# Varying a nanobody against a bacterial HPr domain-containing protein

The target, a bacterial HPr domain-containing protein or one domain of it: MGAVSKDVTIVNKRGLHARASAKFVGTVAEMDGCRVTVTKDGTCAGGGSILGLMMLGAAKGDTVTLSCEGEAQEARLAELVELVETGFGEE

The binder, a 117-residue nanobody, in its starting form: QLQLVESGGGLVQAGGSMRLSCAASGSISGYIMGWHRQAPGKQRELVAAILDGLIEYDDSVKGRFTISRDNTKNTVYLQMNSLKVEDTAVYYCARLAIVDGKRHYYWGQGTQVTVSS

Computed backbone of the complex, before any changes:
Amino acid sequence: MGAVSKDVTIVNKRGLHARASAKFVGTVAEMDGCRVTVTKDGTCAGGGSILGLMMLGAAKGDTVTLSCEGEAQEARLAELVELVETGFGEE
Amino acid sequence: QLQLVESGGGLVQAGGSMRLSCAASGSISGYIMGWHRQAPGKQRELVAAILDGLIEYDDSVKGRFTISRDNTKNTVYLQMNSLKVEDTAVYYCARLAIVDGKRHYYWGQGTQVTVSS
């Protein structure tokens, strides 16, 4: 099975800071059987790593690539895309 | 400008150990410090990160690599044990802070680690 991926733009004021990264990781923690990665500008981090996501340095207006491979990969990718596109529940 | 200089890389046989150092020209306290690596033809990937007492590792190195730091020397270390051929890469040290919405992002020039079978 090949991975599915989609580019998404960061919309919340603080970007992938600690709280946003923790919310992303908490969502990924419910996705057993699916490998999630986030890539920005040629650097990737596992979707389960708060520090790794913060180290991407993604700010409002930056584009990141979300990738899912495994169980329910299309539905899980769509859920993560929605989380990012709605700004992680932040302004 | 903050400079990060990696050292300690080289050639090592599989199963061996190596310690990398990253000397910063300024403070590392309170910033996220990370080790990343890039093998030929692959994307640069996070290996380990540290922020104060919080430490995280990529699954591929968990149990074999240890990140640590010495704030008085402004130096971050990566102890690599049980090395495998697939650990061969250029290893980069990085510092990131977000202050008032602005990114302060620095990379070192990298140090080559080659693991031979």

Residues are numbered sequentially along each chain, without an antibody numbering scheme. Every structure and binding effect described here is a prediction, and none has been measured.

The site on the target combines a hydrophobic helix, bearing Ile50, Leu51, Met54 and Met55, with a neighboring strand and loops. The nanobody's CDR2 lies at the start of the helix, near target Ser49, while CDR1 meets the methionines and CDR3 reaches the far end, near target Gly57. Framework residues Arg44 and Leu46 form backbone hydrogen bonds along the target's Gly42 to Cys44 segment.

Each trial mutates the template, meaning the best design so far, and is compared with it. Mutations carry forward only when a variant becomes the new template.

## The helix face around target Leu51

Trial 1 makes the mutation A49Y in CDR2, where the binder's alanine rests against target Leu51. Computed binding goes down sharply, and the variant has no reliable modelled pose. A tyrosine ring probably cannot fit the space occupied by a methyl group.

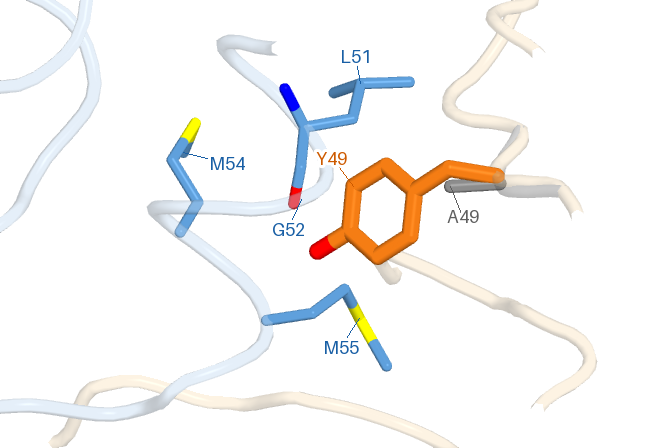
A49Y laid onto the template's pose, with the old side chain gray, the new one orange, and target Leu51, Gly52, Met54 and Met55 blue. Each close-up shows one of several predicted models, with close polar atoms joined by dashes; the text follows the consensus of the predictions, so the two can differ.

Trial 2 pairs L54K with R103K. Binder Leu54 touches target Leu51, while binder Arg103 hydrogen-bonds to the backbone of target Gly57 and forms a salt bridge with target Asp62. The pair is predicted to be deleterious, and its contacts are uncertain. One lysine puts charge beside a hydrophobic patch, and the other has less reach and hydrogen-bonding capacity than arginine, so either could be responsible.

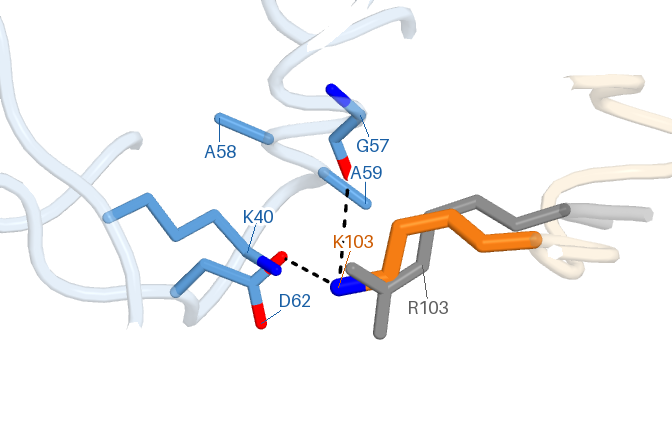
R103K near target Lys40, Gly57 and Asp62.

Trial 3 combines I32L and L54W. In CDR1, Ile32 lies against target Met54 and Met55, and in CDR2, Leu54 meets target Leu51. Computed binding goes up, and this variant becomes the template. Both positions keep their partners, while Leu32 adds target Leu51 and Trp54 adds target Ile50. Binder Leu46 also gains contact with target Met55. Broader coverage of the hydrophobic helix is the likely benefit, though the credit cannot be divided between the mutations.

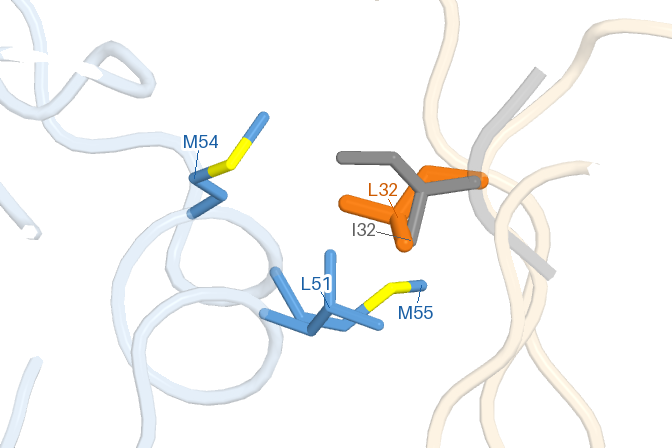
I32L beside target Leu51, Met54 and Met55.

## Side chains facing target Met55

Trial 4 introduces L96G, removing a CDR3 side chain that contacts target Met55 and Gly57. The mutation is predicted to be deleterious. Glycine only grazes target Met55, and binder Leu46 and Arg103 lose some packing, although binder Tyr105 gains contact with target Gly57. The change probably leaves a gap and a more flexible loop.

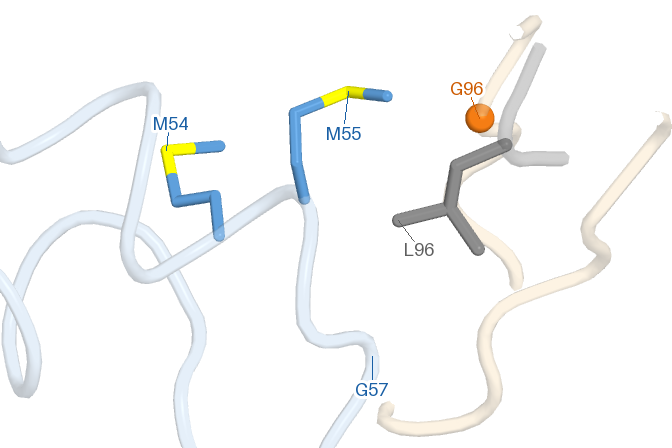
L96G with target Met54, Met55 and Gly57.

In trial 5, L32Y replaces the binder leucine that spans target Leu51, Met54 and Met55. Computed binding goes far down. No dependable pose emerges, but a plausible reading is that this spot accommodates an aliphatic side chain and lacks room for a rigid ring with a polar tip.

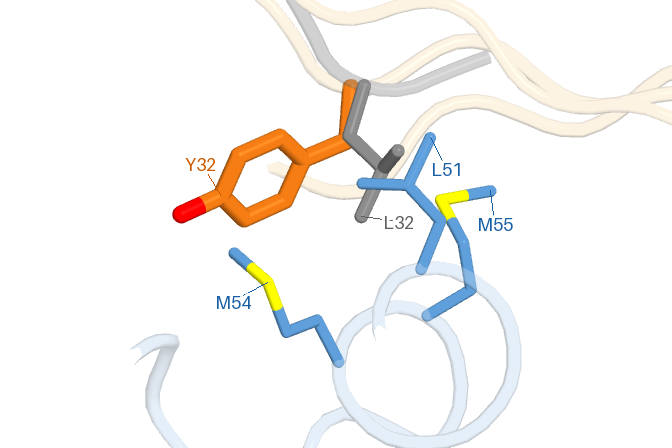
L32Y facing target Leu51, Met54 and Met55.

Trial 6 returns to binder Leu96, the neighbor of target Met55 and Gly57, with L96P. This is predicted to be strongly deleterious. Proline still meets target Met55 but misses Gly57, which binder Tyr105 now touches, and binder Leu46 loses target Ala45. These modest shifts hardly explain so large an effect. Proline restricts the backbone and lacks an amide hydrogen, so it may distort the base of CDR3.

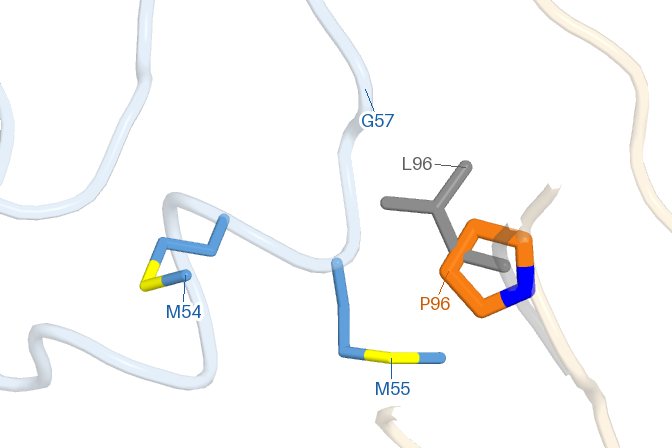
L96P alongside target Met54, Met55 and Gly57.

## CDR2 and CDR3 at the ends of the helix

Trial 7 makes I55A at a CDR2 residue that only brushes target Leu51. Computed binding goes up, so Ala55 joins the template. The alanine is just as marginal to the interface, and the contacts do not explain the gain. An indirect effect on the adjacent binder residues Trp54 and Glu56 is one possibility.

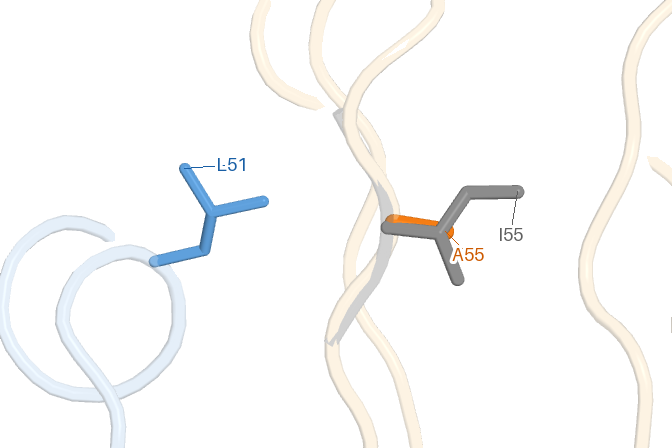
I55A near target Leu51.

Trial 8 brings together W54I and L96I. Binder Trp54 covers target Ile50 and Leu51, and binder Leu96 sits against target Met55 and Gly57. Together the mutations are predicted to be deleterious. Binder Ile54 scarcely reaches target Leu51, Ile96 keeps only target Met55, and binder Tyr105 loses its packing and hydrogen bond with that methionine. Reduced coverage at either end of the helix could account for the result.

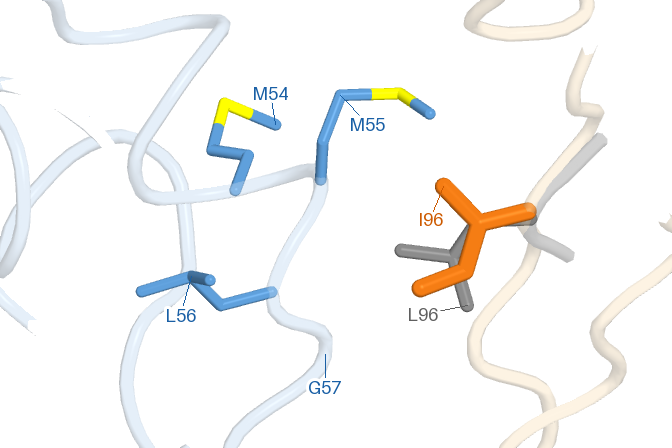
L96I with target Met54, Met55, Leu56 and Gly57.

Trial 9 tests Y105R in CDR3. In the template, the tyrosine lies against target Met55, Leu56 and Gly57 and hydrogen-bonds to their backbone. The mutation is predicted to be neutral, and the template stays. Arginine keeps both kinds of contact with target Met55 and Leu56 and reaches target Thr43, while binder Arg44, Leu46 and Leu96 give up some contact. The gains and losses may roughly cancel.

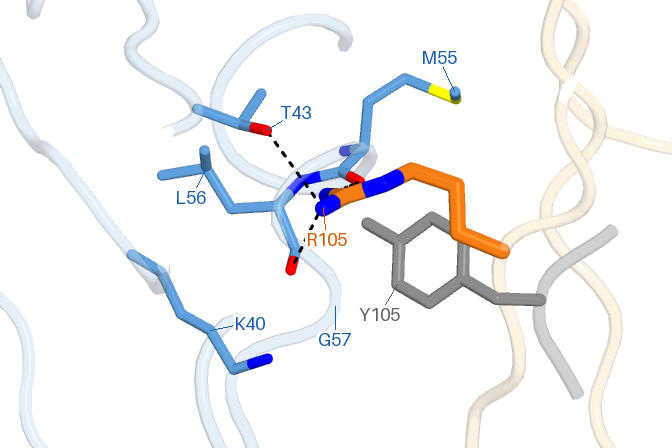
Y105R among target Lys40, Thr43, Met55, Leu56 and Gly57.

## The start of the helix and the interface margin

Trial 10 combines M33L and E56L. Binder Met33 has only glancing contact with target Met55. Binder Glu56 hydrogen-bonds to target Ser49 and to the backbone of target Ile50 and Leu51. Computed binding goes down steeply, and the variant cannot be placed with confidence. The first turn of a helix exposes backbone amides that a carboxylate can cap and leucine cannot. Losing that cap is the likelier cause, though M33L may contribute.

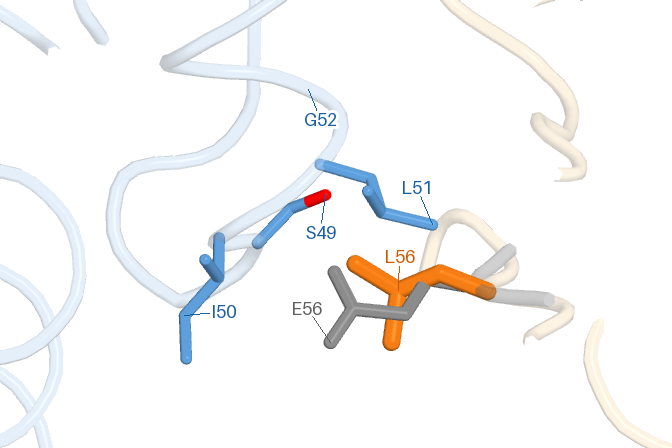
E56L at target Ser49, Ile50, Leu51 and Gly52.

Trial 11 makes M33Y and G53D, changing the binder methionine that skims target Met55 and a CDR2 glycine with no consistent target contact. The combination is predicted to be beneficial and becomes the template. Tyr33 remains peripheral and Asp53 finds no steady partner, so the contacts offer no explanation. Either mutation might help the nanobody's loops hold a suitable shape.

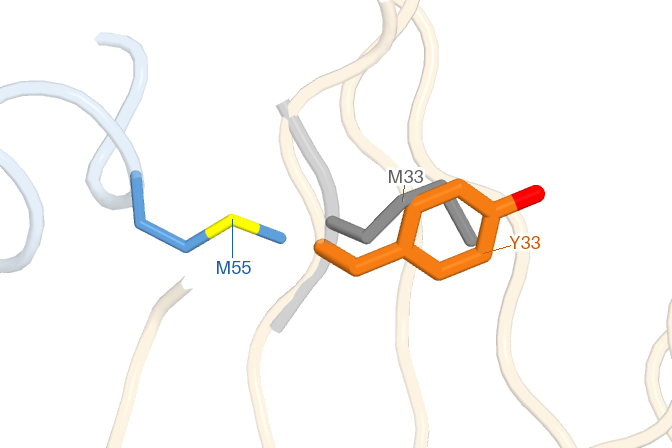
M33Y near target Met55.

## Small binder residues opposite the helix

Trial 12 applies A49Y to the current template, where binder Ala49 still touches target Leu51. As before, the mutation is predicted to be strongly deleterious, with no trustworthy pose. The same result in two backgrounds suggests a local space limit that the intervening mutations have not relieved.

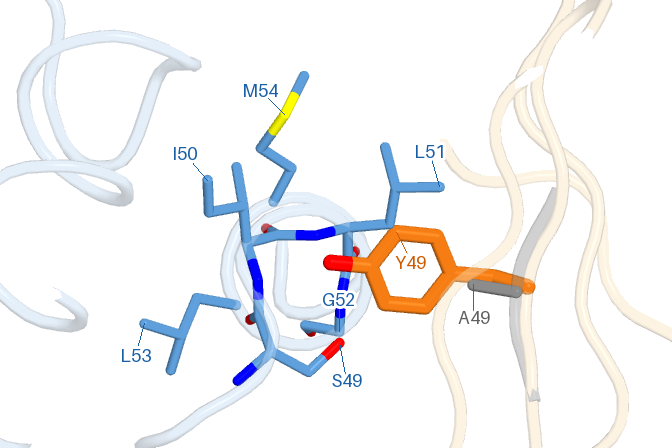
A49Y laid onto the template's pose, with target residues Ser49 through Met54.

In trial 13, G34M adds a side chain to a CDR1 glycine that lies just within reach of target Met55. Computed binding goes down by a wide margin, and the arrangement of the complex is uncertain. Methionine may crowd the target or the nanobody's own side chains, since light contact need not mean there is space to fill.

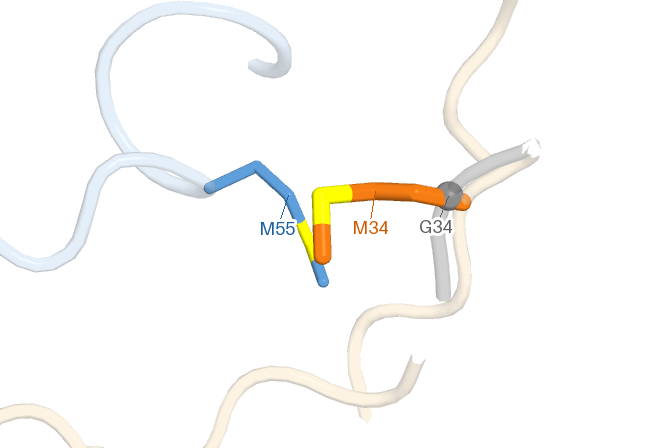
G34M laid onto the template's pose beside target Met55.

## Along the helix from target Ser49 to Gly57

Trial 14 pairs L32I with E56G. Binder Leu32 contacts target Leu51, Met54 and Met55, while binder Glu56 bonds to the start of the helix. The pair is predicted to be deleterious. Ile32 loses target Leu51, and Gly56 retains none of the glutamate's hydrogen bonds, although binder Trp54 picks up target Met54. Both losses plausibly matter, and this trial cannot separate them.

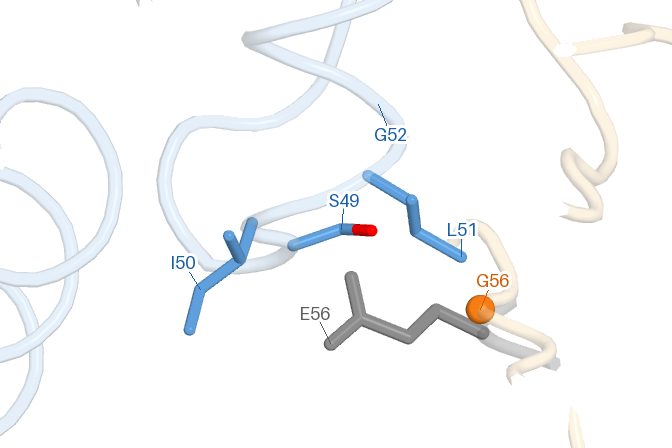
E56G with target Ser49, Ile50, Leu51 and Gly52.

Trial 15 makes Y33I, replacing a binder tyrosine in faint contact with target Met55. Computed binding is essentially unchanged, and the template keeps Tyr33. Isoleucine touches the methionine just as lightly, and binder Leu46 gains target Ala45. Position 33 apparently does not require an aromatic ring.

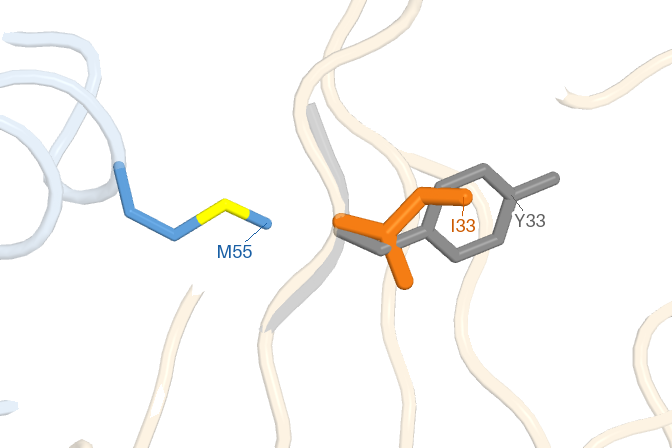
Y33I near target Met55.

Trial 16 introduces Y105L. Here binder Tyr105 rests on target Met55 and hydrogen-bonds to the backbone of target Met55, Leu56 and Gly57. Computed binding goes up, making this variant the template. Leucine keeps the packing against target Met55 without the hydrogen bonds, and binder Leu96 loses its contact with that residue. The contacts alone do not explain the improvement. The tyrosine's bonds may do little more than repay the cost of displacing water, while leucine may suit the methionine better.

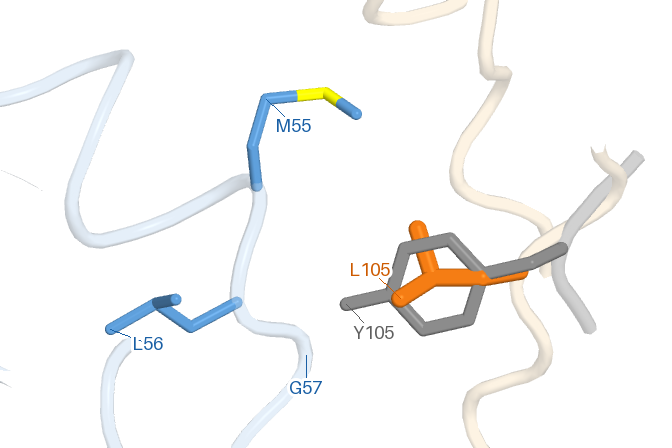
Y105L beside target Met55, Leu56 and Gly57.

Trial 17 combines L51Y and E56V. The binder's Leu51 only grazes the target's Leu51, whereas binder Glu56 packs and hydrogen-bonds along target Ser49, Ile50 and Leu51. These mutations are predicted to be strongly deleterious. Tyr51 adds no firm contact, and Val56 keeps only the packing against target Leu51. Loss of the helix cap is again a likely cause, although the tyrosine may carry its own cost.

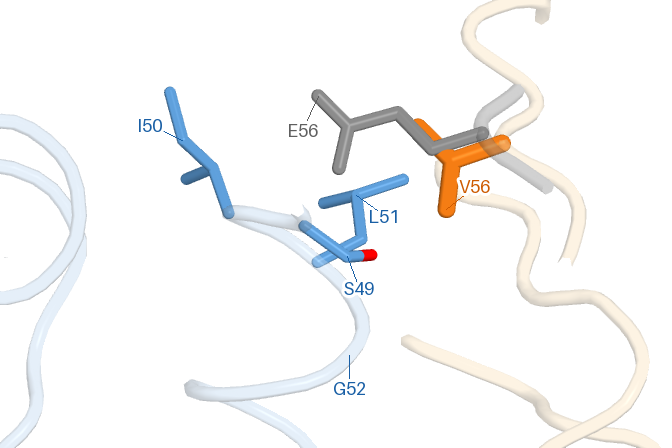
E56V at target Ser49, Ile50, Leu51 and Gly52.

## The whole interface

The best design is the variant from trial 16, carrying I32L, M33Y, G53D, L54W, I55A and Y105L. Its computed binding is far above that of the starting nanobody, and its interface is modelled with confidence.

Its sequence: QLQLVESGGGLVQAGGSMRLSCAASGSISGYLYGWHRQAPGKQRELVAAILDDWAEYDDSVKGRFTISRDNTKNTVYLQMNSLKVEDTAVYYCARLAIVDGKRHLYWGQGTQVTVSS

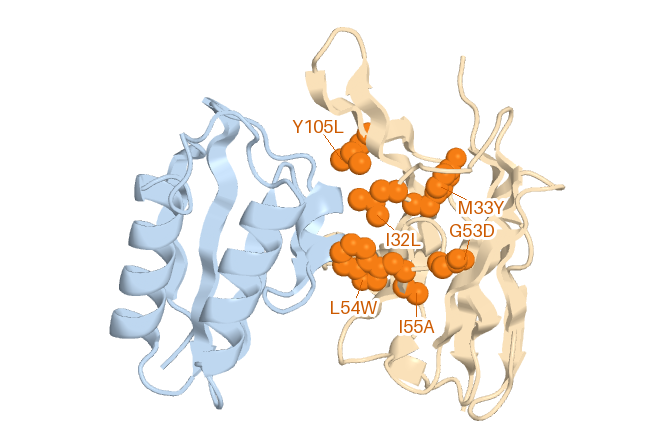
The final complex, with the target pale blue, the binder pale orange and the side chains that differ from the start as orange spheres.

Against this target, the predictions favor hydrophobic coverage of the helix. Binder Leu32 spans target Leu51, Met54 and Met55, a broad Trp54 covers target Ile50 and Leu51, and an aliphatic Leu105 meets target Met55. They also favor a carboxylate at binder position 56 to cap the helix. Every variant lacking Glu56 has lower computed binding, although each carries a second mutation.

Binder Arg44 and Leu46 supply backbone pairing with the target strand, an arrangement that persists but is not tested by mutation. Binder Arg103 ends up against target Gly57 and hydrogen-bonded to the backbone of target Arg14. At the binder's margins, the predictions favor Ala55 and the Tyr33 and Asp53 pair for unclear reasons, with isoleucine serving about as well at 33.

The predictions also favor keeping binder Ala49 and Gly34 small and retaining Leu96. They argue against bulk at binder positions 34 and 49, tyrosine at 32, and glycine or proline at 96.